# Mutational analysis of a nanobody designed against an N-acetyltransferase domain

The target was an N-acetyltransferase domain-containing protein, represented by this sequence: MIIVSTDKSKLNVPFIQNFLKDIYWAAGRTIDEVQTTIDASFCFGIYLDDEQVGFARVVTDYVVFAYLMDVFIDEEYRGKGYSSILIDAMMKEPQLQQVKIWRLATSDAHFLYEKFGFTALAHPEKMMEKVIK

Its binding site combined loops with helical surfaces bearing hydrophobic and charged side chains. The starting binder was a 120-residue nanobody: EVQLVESGGGVVQPGGSLRLSCAASGFTVEEYAMSWVRQAPGKGPEWVSSILAVGDTTYYADSVKGRFTISRDNSKNTLYLQMNSLRPEDTALYYCAREDDPLDGIIDKSSQGTLVTVSS

Structure prediction before any mutation:
Amino acid sequence: MIIVSTDKSKLNVPFIQNFLKDIYWAAGRTIDEVQTTIDASFCFGIYLDDEQVGFARVVTDYVVFAYLMDVFIDEEYRGKGYSSILIDAMMKEPQLQQVKIWRLATSDAHFLYEKFGFTALAHPEKMMEKVIK
Amino acid sequence: EVQLVESGGGVVQPGGSLRLSCAASGFTVEEYAMSWVRQAPGKGPEWVSSILAVGDTTYYADSVKGRFTISRDNSKNTLYLQMNSLRPEDTALYYCAREDDPLDGIIDKSSQGTLVTVSS
């Protein structure tokens, strides 16, 4: 039975940390840092028979802006559409329905997010970043 | 080896119908999320429709909703796209793809696709 849940008490933090440590943009995150990001975010777990098989988190003020981060499905469960189920549930989450702007960055998952109305930035020249080393 | 072979394209008048097929070998269609993608002359690829492995949930691009239906026949290991009420802007090379990455739909551009031409 596949369930998407926003209950943070169900999250398997060691599982999440173990996956994120292998991801180049998240390498080196400690379990405490992962917990801090979970505490500060609106989180989704996806579960098969009570086992967590995926995760996503949303950094948001619930009104204007949401940034989608740390989306993954466990390698064993890939290719079956679990990521689409996760994103679909996220887009339908009642607490996030007032958000006006959703953003994310992806290297290779463009078609996944396009299913849910994400597009390339209309005005990428207006985006700036500062990287702290 | 994984192979996807598309067929069923052709020339049709506006308002007509076609049914595209995608025969798969080397893997079981039922176990993967599957997609149709099209590429019109001079344009980039456009996602058309997906069917998930879990729950048979389907998704459609807004441009084809209500006109196109994705389906599969697991006994024949084949994916289908029923296209009704065809319009000239549906003219494109259509190809199917398997999702190998749960965060991304993977488009196998090595397949040849099947050409659909909708012309008056």
């Amino acid at each position: 039975m596949i369930i998407v849940s926003t209950d943070k008490s169900k999250l398997n933090v060691p599982f999440i940390q173990n996956f994120l440590k292998d991801i180049y943009w998240a390498a080196g995150r400690t379990i405490d840092e992962v917990q801090t990001t979970i505490d500060a975010s609106f989180c989704f777990g996806i579960y098969l028979d009570d086992e967590q098989v995926g995760f996503a988190r949303v950094v948001t003020d619930y009104v204007v802006f949401a940034y989608l981060m740390d989306v993954f499905i466990d390698e064993e469960y890939r290719g079956k559409g679990y990521s689409s189920i996760l994103i679909d549930a996220m887009m339908k989450e009642p607490q996030l329905q007032q958000v006006k702007i959703w953003r994310l960055a992806t290297s290779d998952a463009h078609f996944l997010y396009e299913k849910f109305g994400f597009t390339a930035l209309a005005h990428p020249e207006k985006m700036m970043e500062k990287v702290i080393k | 080896e994984v192979q996807l072979v598309e067929s069923g394209g052709g020339v049709v008048q506006p308002g007509g119908s076609l049914r595209l097929s995608c025969a798969a070998s080397g893997f079981t269609v039922e176990e993967y999320a599957m997609s149709w993608v099209r590429q019109a002359p001079g344009k980039g690829p456009e996602w058309v429709s997906s069917i998930l492995a879990v729950g048979d949930t389907t998704y459609y691009a807004d441009s084809v909703k209500g006109r196109f239906t994705i389906s599969r026949d697991n006994s024949k290991n084949t994916l289908y796209l029923q296209m009704n009420s065809l319009r000239p802007e549906d003219t494109a090379l259509y190809y199917c793809a398997r999702e190998d990455d749960p965060l991304d739909g993977i488009i196998d551009k090595s397949s040849q696709g099947t050409l659909v031409t909708v012309s008056s």

All structures and effects on binding were computed rather than measured. Numbering was sequential along each chain and followed no antibody scheme. A script chose the mutations, and each mutant was built from and compared with the best design so far, termed the reference.

In the starting model, binder residues 31–33 and 52–54 gathered around target G79–G81. Binder P45, W47 and I107 lay against target F111, and binder E99 formed a salt bridge with target K115.

## 1. A53→L + L103→I

The A53→L + L103→I change was predicted to hurt binding. Binder A53 had rested on target K80 and shared a backbone hydrogen bond with it, while binder L103 had touched target V71 and F72. The mutant could not be placed reliably, and the two effects could not be separated.

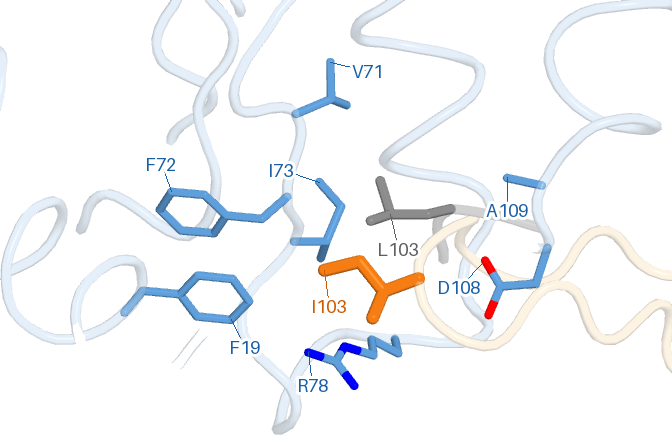
Binder L103→I near target V71, F72 and I73, with the old side chain gray, the new one orange and target residues blue. These views use one predicted model apiece and draw its polar contacts as dashes; only those that persist from model to model count as bonds in the text.

## 2. S50→D + L52→P

The S50→D + L52→P mutant was expected to bind more weakly than the reference. Binder S50 had grazed target K115, and binder L52 had covered target G81, S84 and I85. No dependable pose emerged. Proline may have removed useful packing, or aspartate may have been costly to bury.

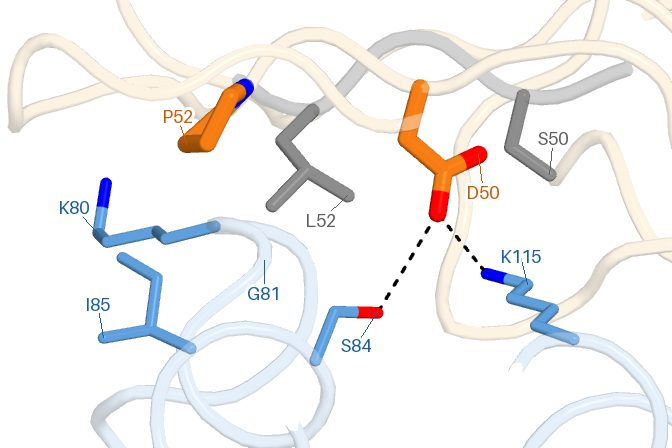
Binder S50→D + L52→P with target G81, S84, I85 and K115.

## 3. A53→E

Compared with the reference, the binder carrying A53→E showed a predicted loss of affinity. Its placement was uncertain, although glutamate could in principle pair with target K80. Alanine's close backbone approach to that lysine perhaps left little room for a larger side chain.

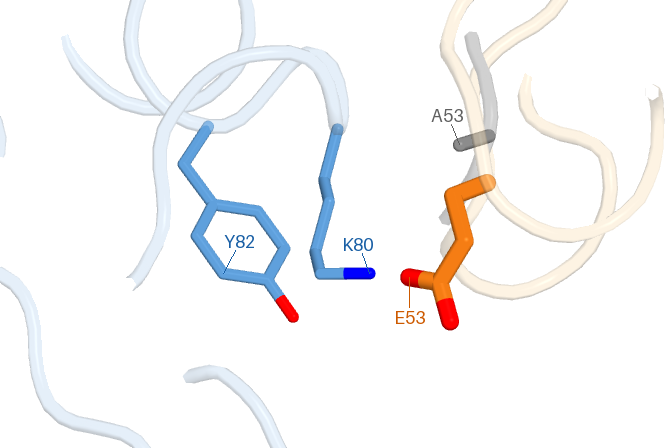
Binder A53→E beside target K80 and Y82.

## 4. V54→M

Between V54→M and the reference, the computed binding advantage went to the reference. Binder V54 had nestled among target I2, K80, Y82 and I85, with a backbone hydrogen bond to that lysine. The mutant's contacts were unresolved, but long, flexible methionine plausibly suited this patch less than compact valine.

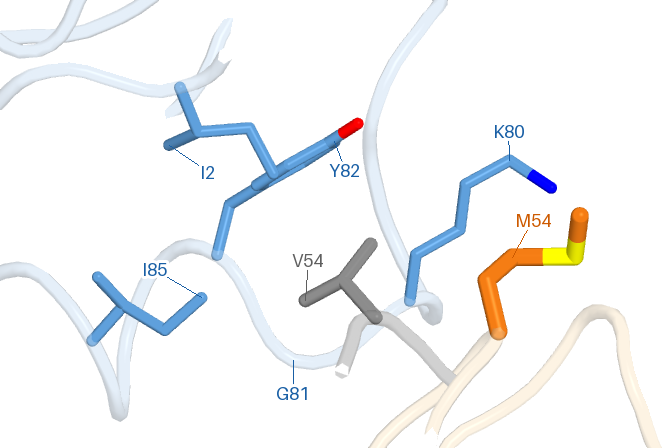
Binder V54→M, overlaid on the earlier pose, with target I2, K80, Y82 and I85.

## 5. G105→W

With G105→W, modelled binding became worse. Binder G105 had made no consistent target contact, and the mutant lacked a trustworthy pose, so the contacts offered no explanation. The loop may have needed glycine's flexibility or small size.

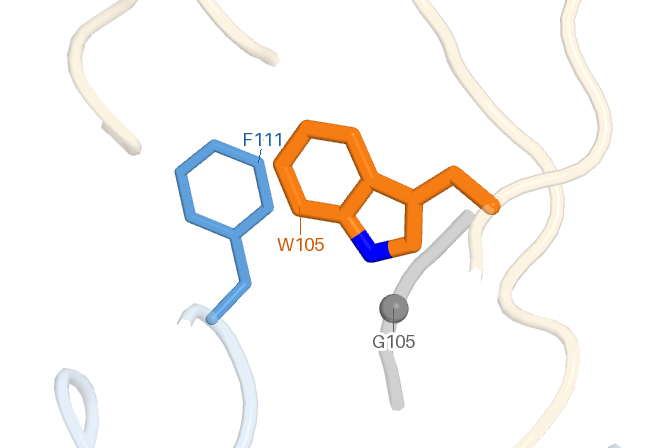
Binder G105→W, overlaid on the earlier pose, near target F111.

## 6. Y32→R + V54→A

The Y32→R + V54→A change was predicted to be roughly neutral for binding. Binder Y32 had leaned on target G79, and binder V54 on the patch around target Y82. Without a reliable placement the tie remained unexplained, and neither mutation was kept.

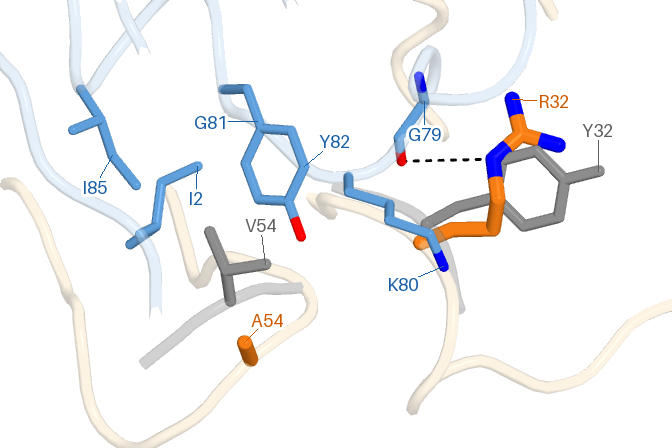
Binder Y32→R + V54→A with target I2, G79, K80, Y82 and I85.

## 7. V54→L + D104→L

The V54→L + D104→L mutant was expected to bind more weakly than the reference, which was still the starting design. It removed a binder charge close to the like-charged target D108 and reshaped the side chain facing target Y82 and I85. Its pose was uncertain, and either leucine could have been responsible.

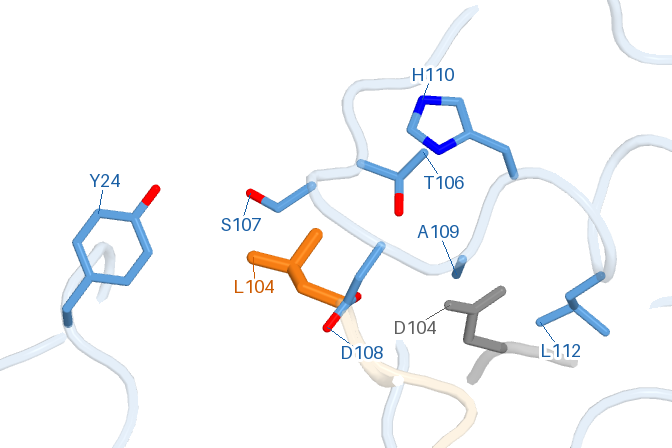
Binder D104→L, overlaid on the earlier pose, near target S107, D108 and A109.

## 8. E31→D + I106→G

Relative to the reference, the binder carrying E31→D + I106→G showed a predicted gain in affinity, and both mutations were carried forward. Binder D31 preserved the backbone hydrogen bond to target K80. Binder G106 brushed target D108, whereas isoleucine had lacked a steady partner.

Elsewhere, binder D101 gained packing against target I73 and hydrogen bonds to target S83 and the G79 backbone. Glycine may have let the loop settle differently, although neither mutation was tested alone.

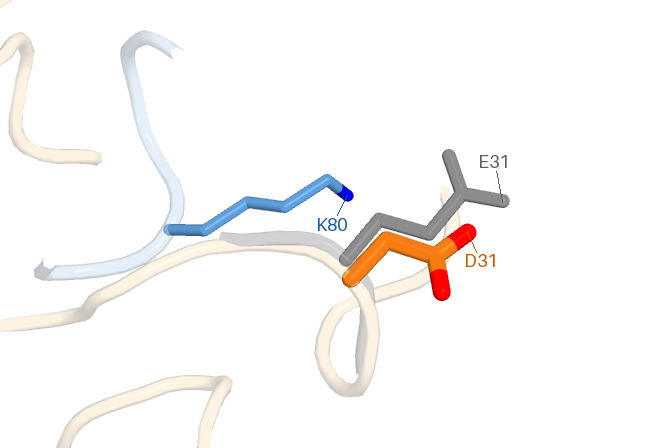
Binder E31→D beside target K80.

## 9. L103→I

The comparison of L103→I with the reference gave an approximate tie in computed binding, and leucine stayed. In this background, both isomers reached target F19, I23 and W25, although binder V54 lost touch with target I2 in the mutant. This hinted that A53→L had caused the first mutant's loss, albeit in a different background.

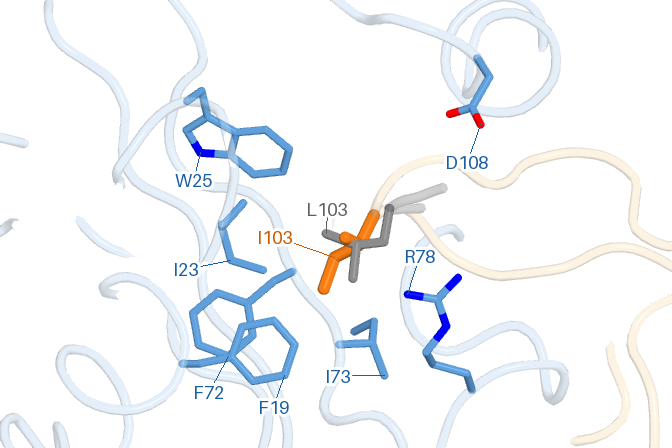
Binder L103→I facing target F19, I23 and W25.

## 10. I107→L

With I107→L, modelled binding stayed about where it was, and the mutation was not retained. Either aliphatic side chain lay against target F111. Binder D101 lost its contacts with target I73, G79 and S83, suggesting that these alone did not account for the earlier gain.

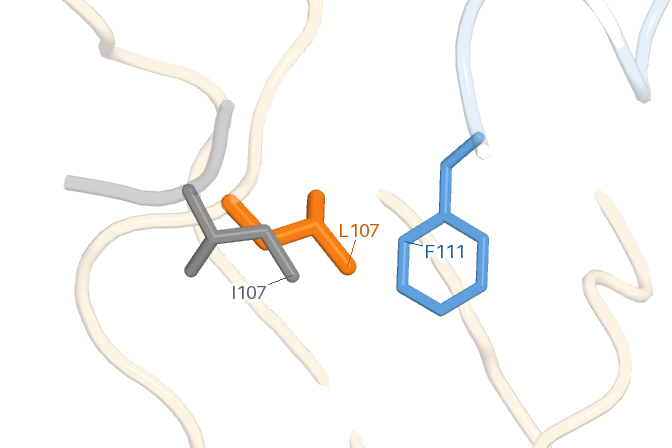
Binder I107→L against target F111.

## 11. V54→I + D100→S

The V54→I + D100→S change was predicted to help binding, and this mutant became the reference. Binder I54 still met target I2, Y82 and I85, but gave up valine's packing and hydrogen bond with target K80. Binder D100 had skimmed target R78 and G79, whereas serine had no regular contact.

Binder E99 replaced binder P45 against target F111, binder S50 lost a hydrogen bond to target K115, and binder L103 left target I23. These shifts did not readily explain the gain. Isoleucine may have filled the hydrophobic patch better while keeping valine's β-branching, but serine could equally have contributed.

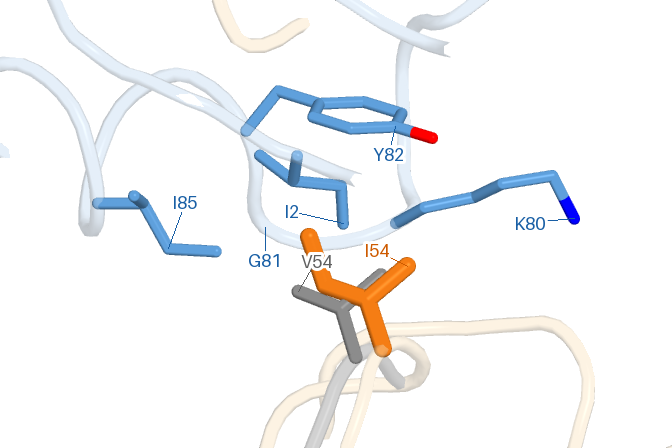
Binder V54→I among target I2, K80, Y82 and I85.

## 12. D101→N

The D101→N mutant was expected to bind more weakly than the reference. Binder D101 had lain against target R78, which asparagine scarcely reached. Since the two side chains are similar in size, the loss probably reflected the missing negative charge beside arginine.

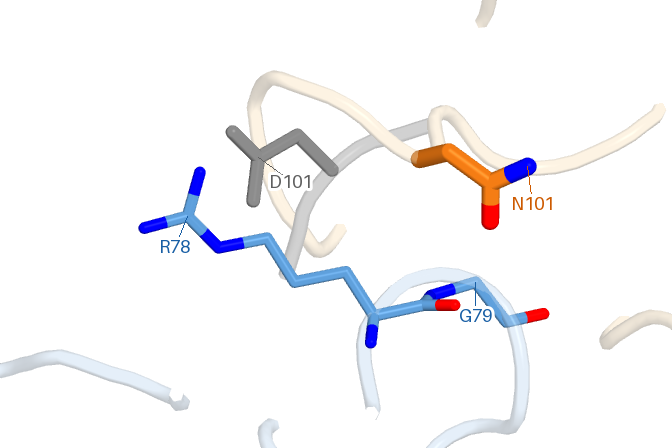
Binder D101→N near target R78 and G79.

## 13. A33→E + Y59→S

Compared with the reference, the binder carrying A33→E + Y59→S showed a large predicted loss of affinity. Binder A33 had shared a backbone hydrogen bond with target G79, while binder Y59 had both touched and hydrogen-bonded to target D88. No convincing pose remained. Glutamate may have crowded the target loop, serine may have fallen short of the aspartate, or both.

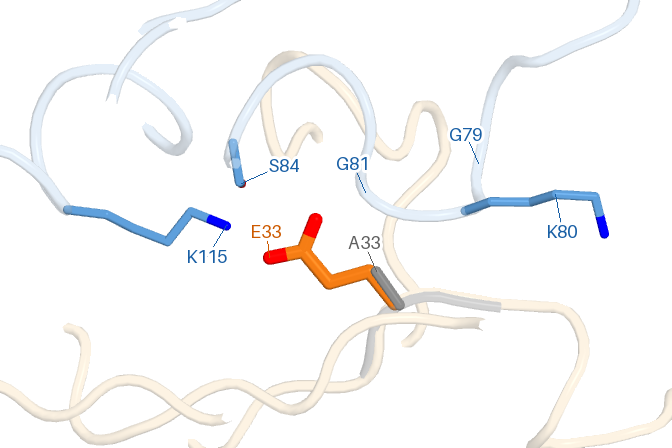
Binder A33→E, overlaid on the earlier pose, with target G79, K80 and G81.

## 14. D101→W

Between D101→W and the reference, the computed binding advantage lay with the reference. Tryptophan exchanged contact with target R78 for target A109, F111 and L112. The added hydrophobic contact apparently did not compensate for losing the carboxylate, consistent with the asparagine result.

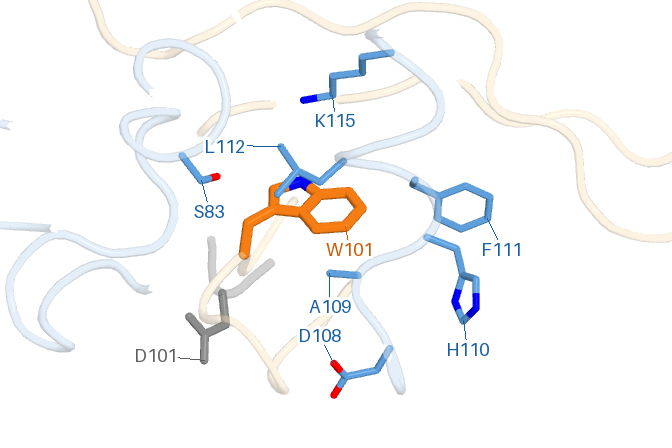
Binder D101→W near target A109, F111 and L112.

## 15. D31→P

With D31→P, modelled binding became far worse. Binder D31 had made a backbone hydrogen bond to target K80, and the mutant could not be positioned with confidence. Proline restricts backbone geometry and may have distorted this stretch of the binder.

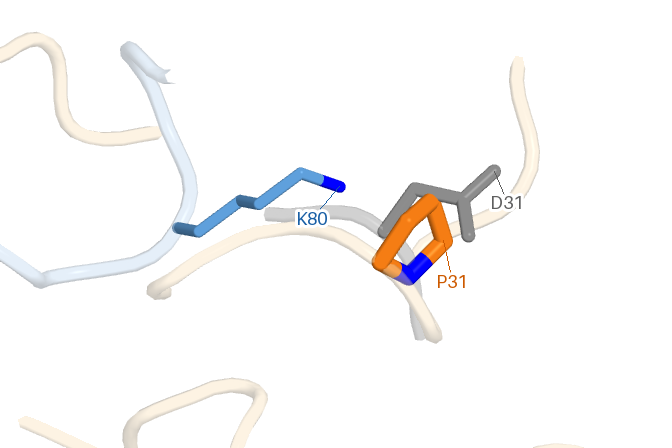
Binder D31→P beside target K80.

## 16. L103→P

The L103→P change was predicted to help binding greatly, and it was retained. Leucine had contacted target F19 and F72, whereas proline fitted against target F19, I23, W25 and R78. Binder P45 regained target F111 as binder E99 left it, and binder W47 and Y59 reached target E114 and K115, respectively. Proline's ring plausibly suited the aromatic patch while holding the loop in a favorable shape, which isoleucine would not have done.

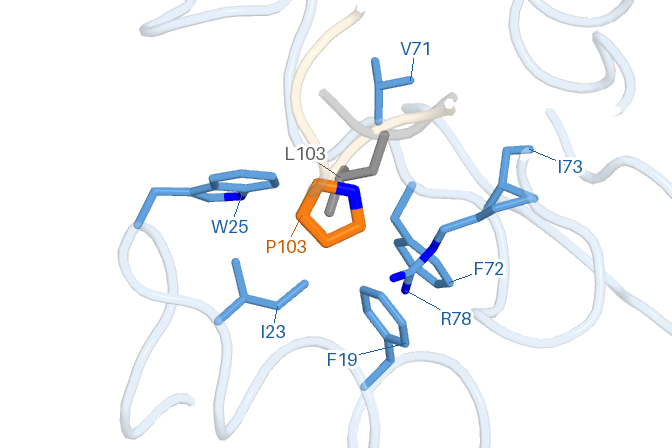
Binder L103→P with target F19, I23, W25 and R78.

## The resulting design and the target's preferences

The best design combined E31→D + V54→I + D100→S + L103→P + I106→G. It had a confidently modelled interface and was predicted to bind far better than the starting nanobody.

Its sequence was: EVQLVESGGGVVQPGGSLRLSCAASGFTVEDYAMSWVRQAPGKGPEWVSSILAIGDTTYYADSVKGRFTISRDNSKNTLYLQMNSLRPEDTALYYCARESDPPDGGIDKSSQGTLVTVSS

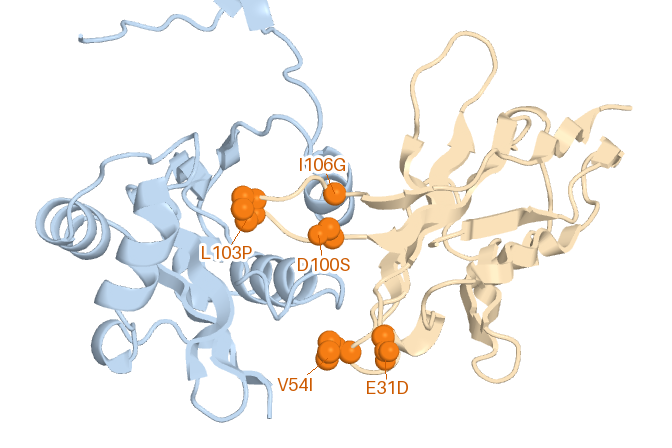
The whole final complex, with the target pale blue, the binder pale orange and side chains differing from the start as orange spheres.

The predictions favored close backbone pairing of binder positions 31, 33 and 53 with target G79 and K80, apparently best served by small side chains at 33 and 53. Alongside, binder L52 and a β-branched hydrophobic residue at 54 covered the surface around target I85. Binder V37, P45, W47 and I107 surrounded target F111, while binder Y59 and E99 supplied polar partners for target D88 and K115, although most of these positions were never varied alone.

In the binder's long loop, the clearest preferences were aspartate at 101, near target R78, and proline at 103, against target F19, I23 and W25. Binder P102 and G106 made backbone hydrogen bonds with target I73 and D108, respectively, and binder D104 formed a salt bridge with target R78. Binder D31, I54, S100 and G106 were supported only as members of pairs.

The predictions argued against proline at binder position 31, glutamate at 53, methionine at 54, asparagine or tryptophan at 101, and tryptophan at 105. Less directly, they disfavored proline at 52, enlarging A33 and shortening Y59 in the binder.